Scientist: I want to understand what this target surface asks of a binder. The target is the polyketide cyclase / dehydrase and lipid transport protein from Halomonas aquamarina, possibly just one domain of it. The binder is a minibinder of 66 residues. Which part of the target does it cover?
Target sequence: MNVTRSPNNTRWYLHHRSPQRFNPLQQLSFSEQEGKWRAEGTEPLFLLEGQLPLPGWNMLEVASEQDVTGVVASLTLESVHRSVTVDLPLRVGKVTKRLVYVPFGVKRLTYSPMSVEGTFSLQHFRFVWLTPTFAHNRLLQRLANMHEHYRDLPLPEVMQSLKQQAASSQARPEVAADCA
Starting binder sequence: MSEEEREERREEIKRLIKSLKEILRTLIMFLNNAKAFGDEEFIKFLKQQIKEVIEYIEELKEMLKQ

The predicted pose of the binder on its target:
């Protein structure tokens, strides 16, 4: 990195980051003939090498072709204060997306592609940095989608409906100031 | 790290705290509605998310003390 660049100029407009290398730490082997990885136990683990994701909100995107359905992968972010593990239920033929908060001081990323034996091919893996406003809207959309009542409403209407519904149901939402 | 870089990092931490507080308020609104509907699975999910966000906020506040 060029030490003459100031923090105000450039470093936060980089949009996405992917690991440059998936280094097998345990219970993993690569078959060059098949062009696939093999998980050889219940605790396969990669060390992710290369650029770390930017601090703050990120969308983690993962796509993997696997011989086993119902696979839950996991990502562990190790920082100065703690390790955080994010579960990723992988969907066959689709990109799995997960909103992830990346703390300052992340030093190490490890990735477990599955918790059973099997073969897989990793197709896509990246972090897309999100502005706080975008991340908030994405969270709101996901929460609304989890509830049939709000699934098809625009976000402003979801917020208004949440306020109206609480007033009519005997319970009032707690005021945000009580949480600040 | 230079003093300028230290101040920029502090301002970024403050912005993240503000963002996390806004998200926390939204999660609480959803939790209150989930309680009113009696949706036990959603309540459990929201309580866990709220706990994690509070922990992230406290971590950032601790970093500001340095």
């Amino acid at each position: 990195m060029n030490v003459t660049r100031s923090p105000n100029n450039t470093r936060w407009y980089l949009h996405h980051r992917s690991p440059q290398r998936f280094n097998p730490l345990q219970q993993l082997s690569f078959s060059e003939q098949e062009g696939k990885w093999r998980a050889e136990g219940t605790e396969p683990l990669f060390l992710l090498e290369g650029q770390l994701p930017l601090p703050g909100w990120n969308m983690l995107e993962v796509a993997s072709e696997q011989d086993v359905t119902g696979v839950v992968a996991s990502l562990t972010l190790e920082s100065v204060h703690r390790s955080v593990t994010v579960d990723l239920p992988l969907r066959v033929g689709k990109v799995t997306k997960r909103l992830v908060y990346v703390p300052f001081g992340v030093k190490r990323l490890t990735y477990s592609p599955m918790s059973v034996e099997g073969t897989f091919s990793l197709q896509h893996f990246r972090f897309v940095w999100l502005t706080p406003t975008f991340a908030h809207n994405r969270l709101l959309q996901r929460l609304a989608n989890m509830h049939e009542h709000y699934r098809d409403l625009p976000l402003p209407e979801v917020m208004q409906s949440l306020k109206q519904q609480a007033a009519s149901s005997q319970a009032r939402p707690e005021v945000a100031a009580d949480c600040a | 790290m230079s003093e300028e870089e230290r101040e920029e990092r502090r301002e970024e931490i403050k912005r993240l705290i503000k963002s996390l507080k806004e998200i926390l308020r939204t999660l609480i609104m959803f939790l209150n509605n989930a309680k009113a509907f009696g949706d036990e699975e959603f309540i459990k999910f929201l309580k866990q998310q709220i706990k994690e966000v509070i922990e992230y906020i406290e971590e950032l506040k601790e970093m500001l003390k340095q």

Colleague: It covers a largely greasy, aromatic surface with some charged and polar spots. At one end are the target's W57, Y101 and F104, with R82 and H81 nearby. Further along come helix residues such as H136, L139, L140, L143 and M146, then H147 and Y150 in a loop, and L162 on another helix. The binder lays two helices over this. Helix 1 supplies most of the contacts: I13 and L16 meet the target's F104, L20 and I23 meet W57, and F30 sits among L140, L143, A144, Y150 and L162. Helix 2 adds F42 and F45 near the target's M146, while E55 and E59 form salt bridges with R82. Bear in mind that the structures are computed and the verdicts on binding are predictions of interface quality; no experiment stands behind either.

Scientist: Then the starting design is our first baseline. Take T26K, in the middle of helix 1. What happens to predicted binding in that candidate?

Colleague: It likely goes down, and by a lot. In the baseline, the binder's T26 hydrogen bonds to the target's H136. With K26 the model no longer places the binder on the target with any confidence, so there are no new contacts worth reading. A plausible reason is that a long, charged side chain suits this spot poorly, where a small polar one fits. The baseline keeps T26.

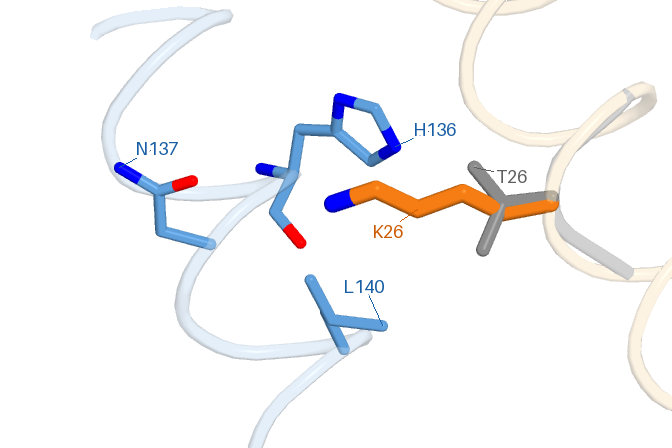
Close-up of T26K, with the old side chain in gray, the new one in orange and the target's H136, N137 and L140 in blue. These views use one predicted model apiece and draw its polar contacts as dashes; the discussion ignores those that don't recur across predictions.

Scientist: Next is N33F, towards the end of helix 1. Is it predicted to be harmful or helpful?

Colleague: Helpful, by the prediction, and clearly so. N33 hydrogen bonds to the target's Y150 and also touches L162 and Q165. F33 gives up that hydrogen bond and instead packs against the target's H147, H149 and Y150. All three carry aromatic rings, so a flat, greasy ring from the binder probably suits them well. The substitution is carried forward, and the baseline now has F33.

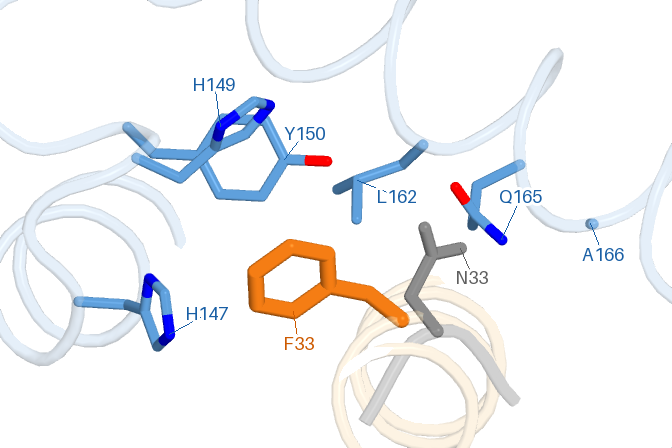
Close-up of N33F, with the target's H147, H149, Y150, L162, Q165 and A166 drawn.

Scientist: With F33 in place, consider M29L, also on helix 1. In which direction does it push predicted binding?

Colleague: Upward, and again it is a plain gain. The contacts say little about why: M29 packs against the target's L162 and K163, and L29 packs against the same two residues. Both side chains are hydrophobic and similar in size, so the character of the contact is preserved. What makes leucine score as the better choice isn't visible here. Still, L29 joins F33 in the baseline.

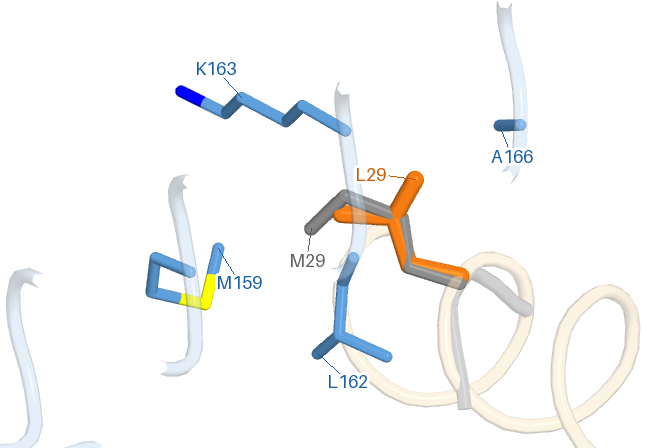
Close-up of M29L, with the target's M159, L162, K163 and A166 drawn.

Scientist: Now R9E, near the start of helix 1. Does it improve the predicted complementarity with the target?

Colleague: No, binding is predicted to worsen, and severely. R9 has only a slight contact with the target's F104, and E9 has no lasting contact with the target at all. The whole binder also settles into a shifted pose. The substitution reverses the charge, which may disturb how the binder sits, but losing one slight contact doesn't account for so large a drop. R9 stays.

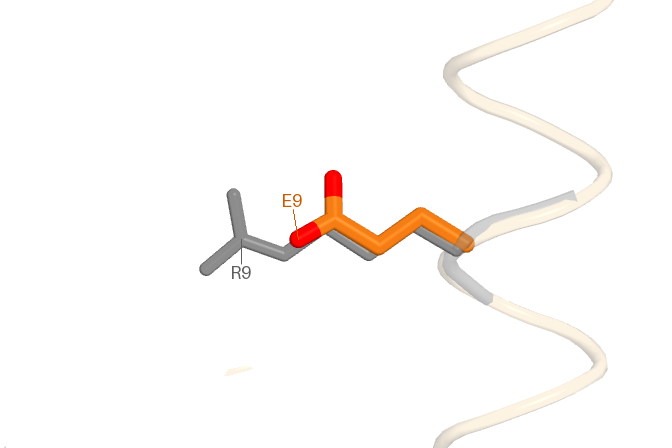
Close-up of R9E, with the old binder laid onto the new pose and no target residue close enough to be drawn.

Scientist: Let's move to helix 2 and L60V. Is it expected to increase the binder's affinity for the target?

Colleague: No; a large decrease is expected. L60 packs against the target's F104, while V60 makes no lasting contact with the target. Elsewhere, the binder's L20 loses its contact with the target's Y101. Valine is the smaller side chain, so it probably fails to reach F104 and offers nothing in exchange. The baseline keeps L60.

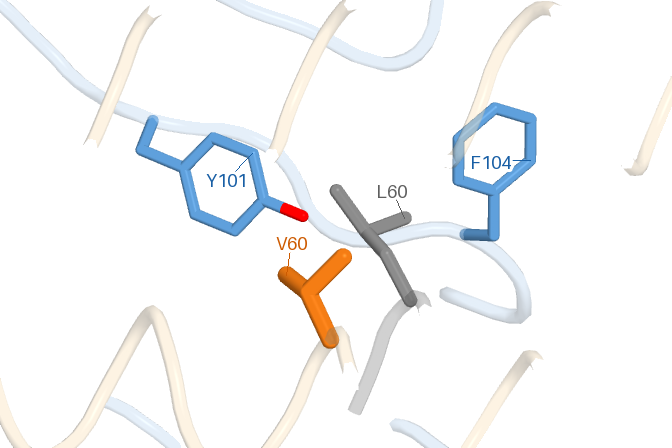
Close-up of L60V, with the target's Y101 and F104 drawn.

Scientist: One position back on the same helix, there is E59Q. Would that be considered an affinity-maturing change?

Colleague: No, it is predicted to erode affinity, and badly. E59 forms a salt bridge with the target's R82. Q59 is almost the same size but has no charge, and it keeps only a glancing contact with R82 and P103. The binder's L16 also loses touch with the target's Y101. The likeliest reason for the drop is the missing negative charge opposite an arginine. E59 stays in the baseline.

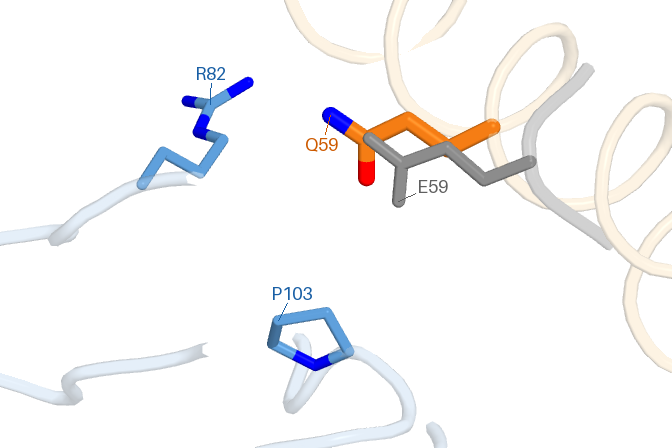
Close-up of E59Q, with the target's R82 and P103 drawn.

Scientist: Back to position 33, which is now phenylalanine. What happens to predicted binding in the F33I candidate?

Colleague: It likely goes down, a long way. F33 packs against the target's H147, H149, Y150 and L162. With I33, the model finds no placement it can trust. Isoleucine is greasy but has no ring to set against those aromatic neighbors, and it can't form the hydrogen bond that the original asparagine made to Y150. That would fit all three residues tried here, though it remains an inference. F33 is retained.

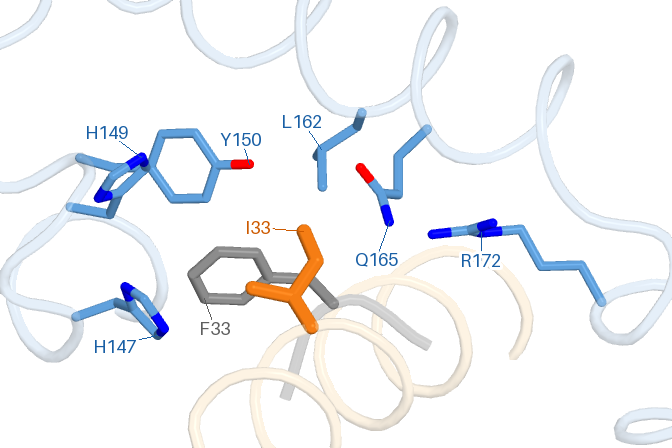
Close-up of F33I, with the target's H147, H149, Y150, L162, Q165 and R172 drawn.

Scientist: E40W puts a large aromatic residue near the start of helix 2. Is it predicted to be harmful or helpful?

Colleague: Neither, by the prediction; binding comes out about the same. E40 makes no lasting contact with the target, and W40 doesn't either. A big side chain can add little to an interface it doesn't reach, which is probably the whole story. With nothing gained, the baseline keeps E40.

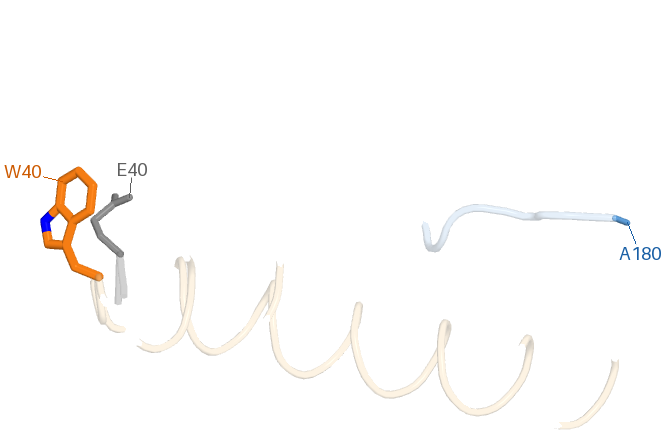
Close-up of E40W, with the target's A180 drawn.

Scientist: Further along helix 2 is F45V. In which direction does it push predicted binding?

Colleague: Downward, and steeply. The listed contact survives: F45 packs against the target's M146, and so does V45. The neighboring binder residue L46 even picks up a contact with the target's L143. Valine is much smaller than phenylalanine, so it probably covers less of that greasy surface, but the contacts alone don't explain a fall this large. F45 stays.

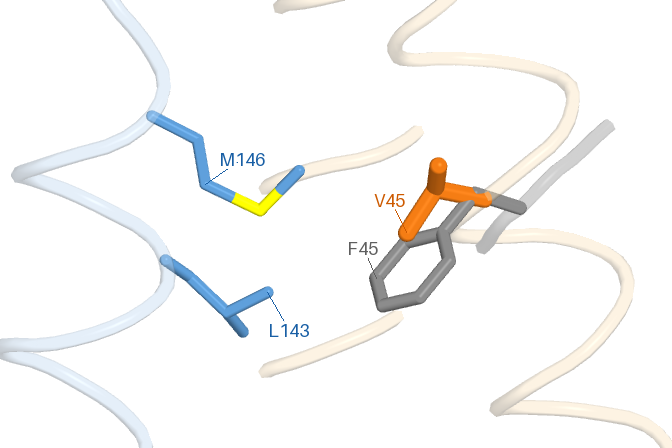
Close-up of F45V, with the target's L143 and M146 drawn.

Scientist: F30 looked central when you described the surface. Does F30L improve predicted complementarity there?

Colleague: No, binding is predicted to worsen greatly. F30 touches five target residues at once: L140, L143, A144, Y150 and L162. With L30, the confident placement disappears. Leucine is still hydrophobic, so greasiness alone doesn't seem to be enough. The size of the aromatic ring is probably what lets F30 fill this part of the surface. The baseline keeps it.

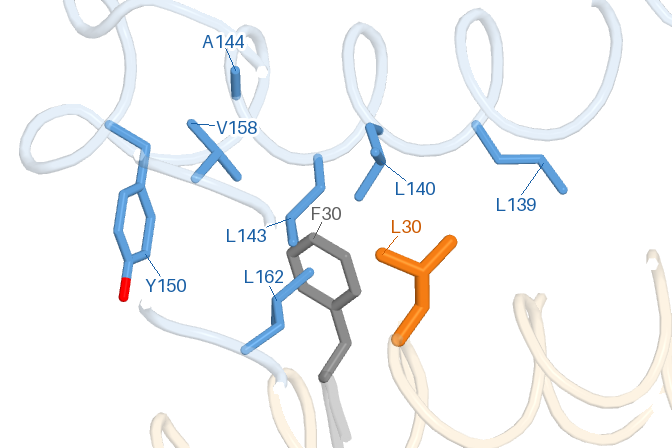
Close-up of F30L, with the target's L139, L140, L143, A144, Y150, V158 and L162 drawn.

Scientist: Position 60 again, this time with a polar residue: L60N. Is it expected to increase affinity for the target?

Colleague: Yes, a clear increase is expected. L60 packs against the target's F104; N60 gives that up and hydrogen bonds to the target's Y101 instead. The binder's L16 loses its contact with Y101 in the process. The new hydrogen bond is the likely benefit. It would also separate this candidate from L60V, which lost the same F104 contact and got nothing back. N60 enters the baseline alongside L29 and F33.

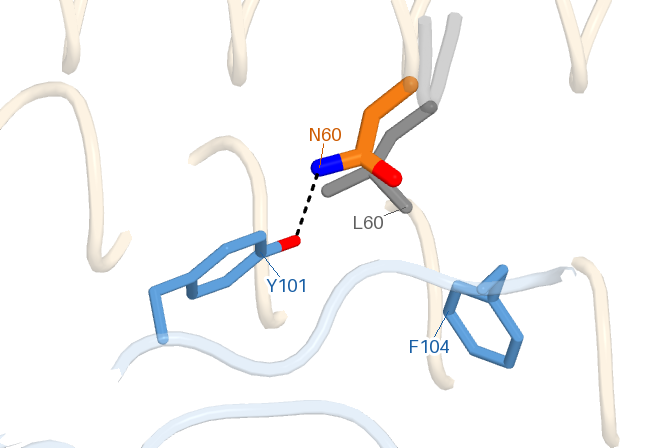
Close-up of L60N, with the target's Y101 and F104 drawn.

Scientist: The baseline has changed since T26K was first tried. Would the same substitution be considered affinity-maturing now?

Colleague: No, it is again predicted to erode affinity, and by a wide margin. T26 still hydrogen bonds to the target's H136 in the baseline. This time the candidate lands in a different pose, where K26 merely brushes the target's L14. The earlier inference still holds: a long, positively charged side chain seems a poor replacement for a small polar one here. T26 remains.

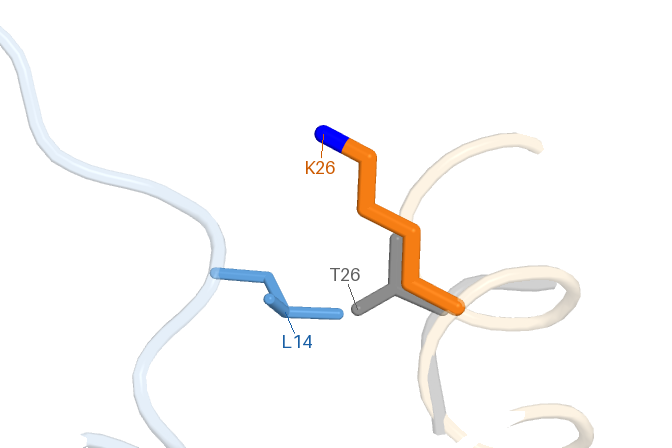
Close-up of T26K in the newer baseline, with the old binder laid onto the new pose and the target's L14 drawn.

Scientist: What happens to predicted binding in the L46A candidate, on helix 2?

Colleague: It likely goes down, and heavily. L46 has only a marginal contact with the target's L143, and A46 has none that lasts. Meanwhile, the binder's E55 gains a contact with the target's R82. Alanine removes most of a greasy side chain, but so small a change at the interface doesn't explain the size of the loss. L46 stays.

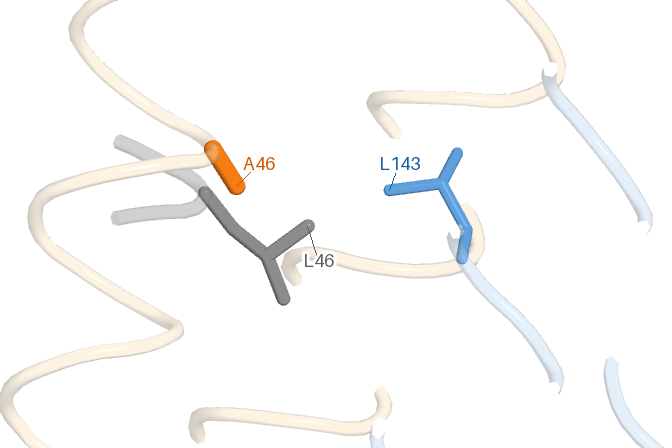
Close-up of L46A, with the target's L143 drawn.

Scientist: L16H replaces a greasy residue on helix 1 with a polar, aromatic one. Is it predicted to be harmful or helpful?

Colleague: Helpful, by the prediction, and plainly so. L16 packs against the target's G56 and F104. H16 keeps F104, touches P55 and adds a hydrogen bond to Y101. There are losses elsewhere: the binder's F33 lets go of the target's Q165, and F42 lets go of L143. Histidine probably works because it can pack its ring and form a hydrogen bond as well. H16 is carried forward with L29, F33 and N60.

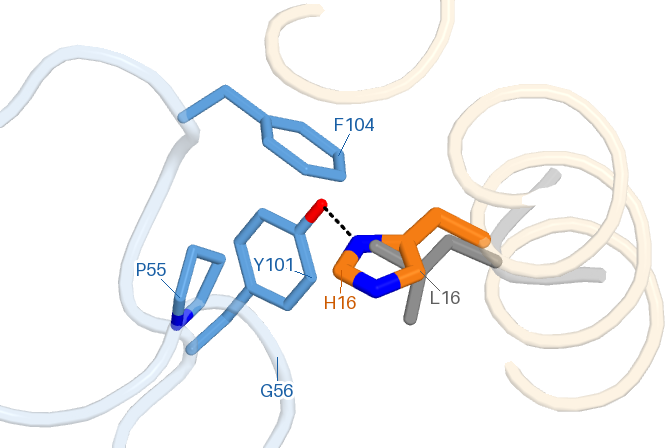
Close-up of L16H, with the target's P55, G56, Y101 and F104 drawn.

Scientist: One turn further along helix 1 is L20M. In which direction does it push predicted binding?

Colleague: Downward, a plain loss. L20 packs against the target's W57 and Y101, whereas M20 holds on to Y101 only. The binder's M63 also loses its contact with the target's H81. Both side chains are hydrophobic, so the difference probably lies in shape: methionine seems to cover W57 less well. L20 stays in the baseline.

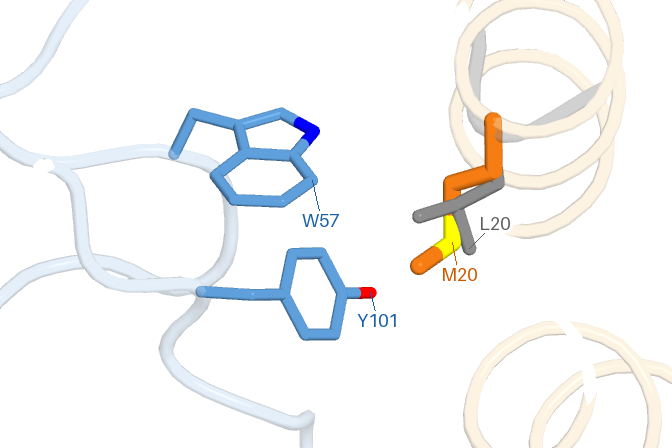
Close-up of L20M, with the target's W57 and Y101 drawn.

Scientist: Now a charge reversal on helix 1, E22K. Does it improve predicted complementarity with the target?

Colleague: No, binding is predicted to be about the same. E22 only grazes the target's H136, while K22 packs against it, and the binder's F33 regains Q165. Those extra contacts bring no predicted benefit, and nothing in them shows why. The baseline keeps E22.

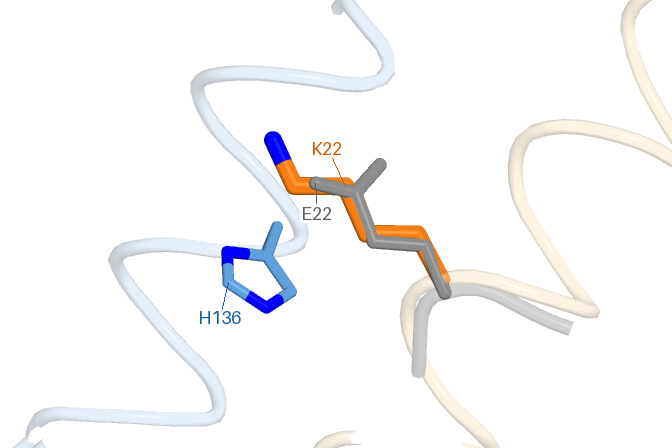
Close-up of E22K, with the target's H136 drawn.

Scientist: And F30N, a polar residue at that central position. Is it expected to increase affinity for the target?

Colleague: No; a large decrease is expected. F30 again packs against the target's L140, L143, A144, Y150 and L162, and with N30 the confident placement is lost. A small polar side chain is probably a poor match for such greasy surroundings. Together with F30L, this suggests that the spot wants both bulk and hydrophobicity. F30 stays.

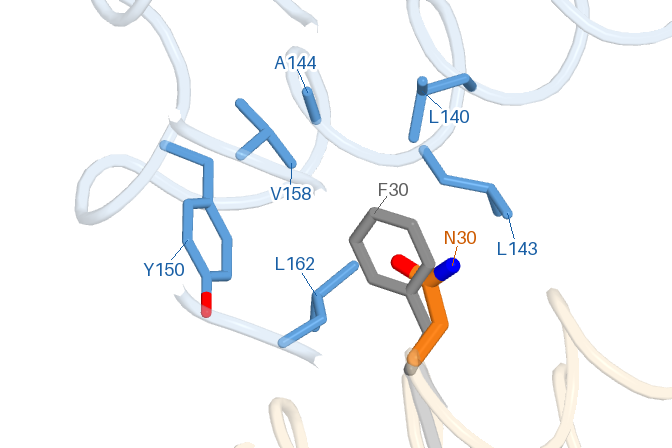
Close-up of F30N, with the target's L140, L143, A144, Y150, V158 and L162 drawn.

Scientist: So which design comes out on top overall?

Colleague: The one carrying L16H, M29L, N33F and L60N. It is predicted to bind far better than the starting design, and the model places it with confidence.
Final binder sequence: MSEEEREERREEIKRHIKSLKEILRTLILFLNFAKAFGDEEFIKFLKQQIKEVIEYIEENKEMLKQ

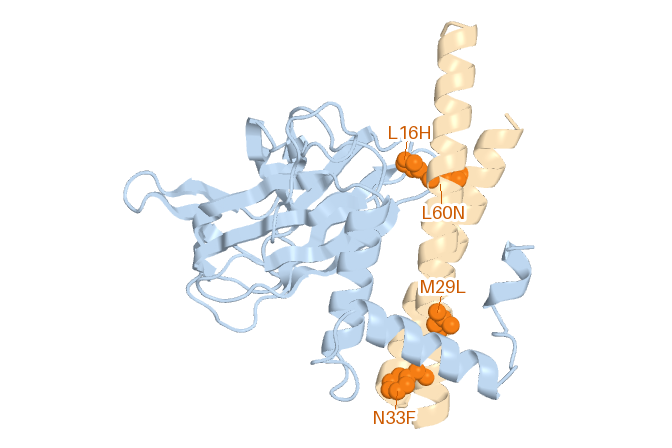
The whole final complex, with the target in pale blue, the binder in pale orange and the side chains that differ from the start as orange spheres.

Scientist: What does this target want from a binder, then?

Colleague: The predictions favor large aromatic side chains over its greasy helices. Position 30 carries the most contacts and needs phenylalanine; neither leucine nor asparagine will do. Position 33 also favors phenylalanine, beside the target's H147, H149 and Y150. Asparagine is workable there, but isoleucine is not. Position 45 prefers phenylalanine to the smaller valine.

Around the target's W57, Y101 and F104, the predictions favor a mix of packing and hydrogen bonding. Leucine at 20 covers W57 better than methionine does. Histidine at 16 and asparagine at 60 both improve on leucine, and each hydrogen bonds to Y101. Valine at 60 is best avoided.

Polar and charged partners matter too. Position 59 needs a negative charge facing the target's R82, and position 26 needs a small polar residue such as threonine near H136, not lysine.

Some preferences are firmer than their explanations. Leucine beats methionine at 29, leucine beats alanine at 46, and arginine beats glutamate at 9, yet the contacts don't show why. Positions 22 and 40 look tolerant, so they are unlikely places to find a gain. Positions such as I23, E55 and Y56 touch the target in the final design but were never varied, so their importance is still an open question.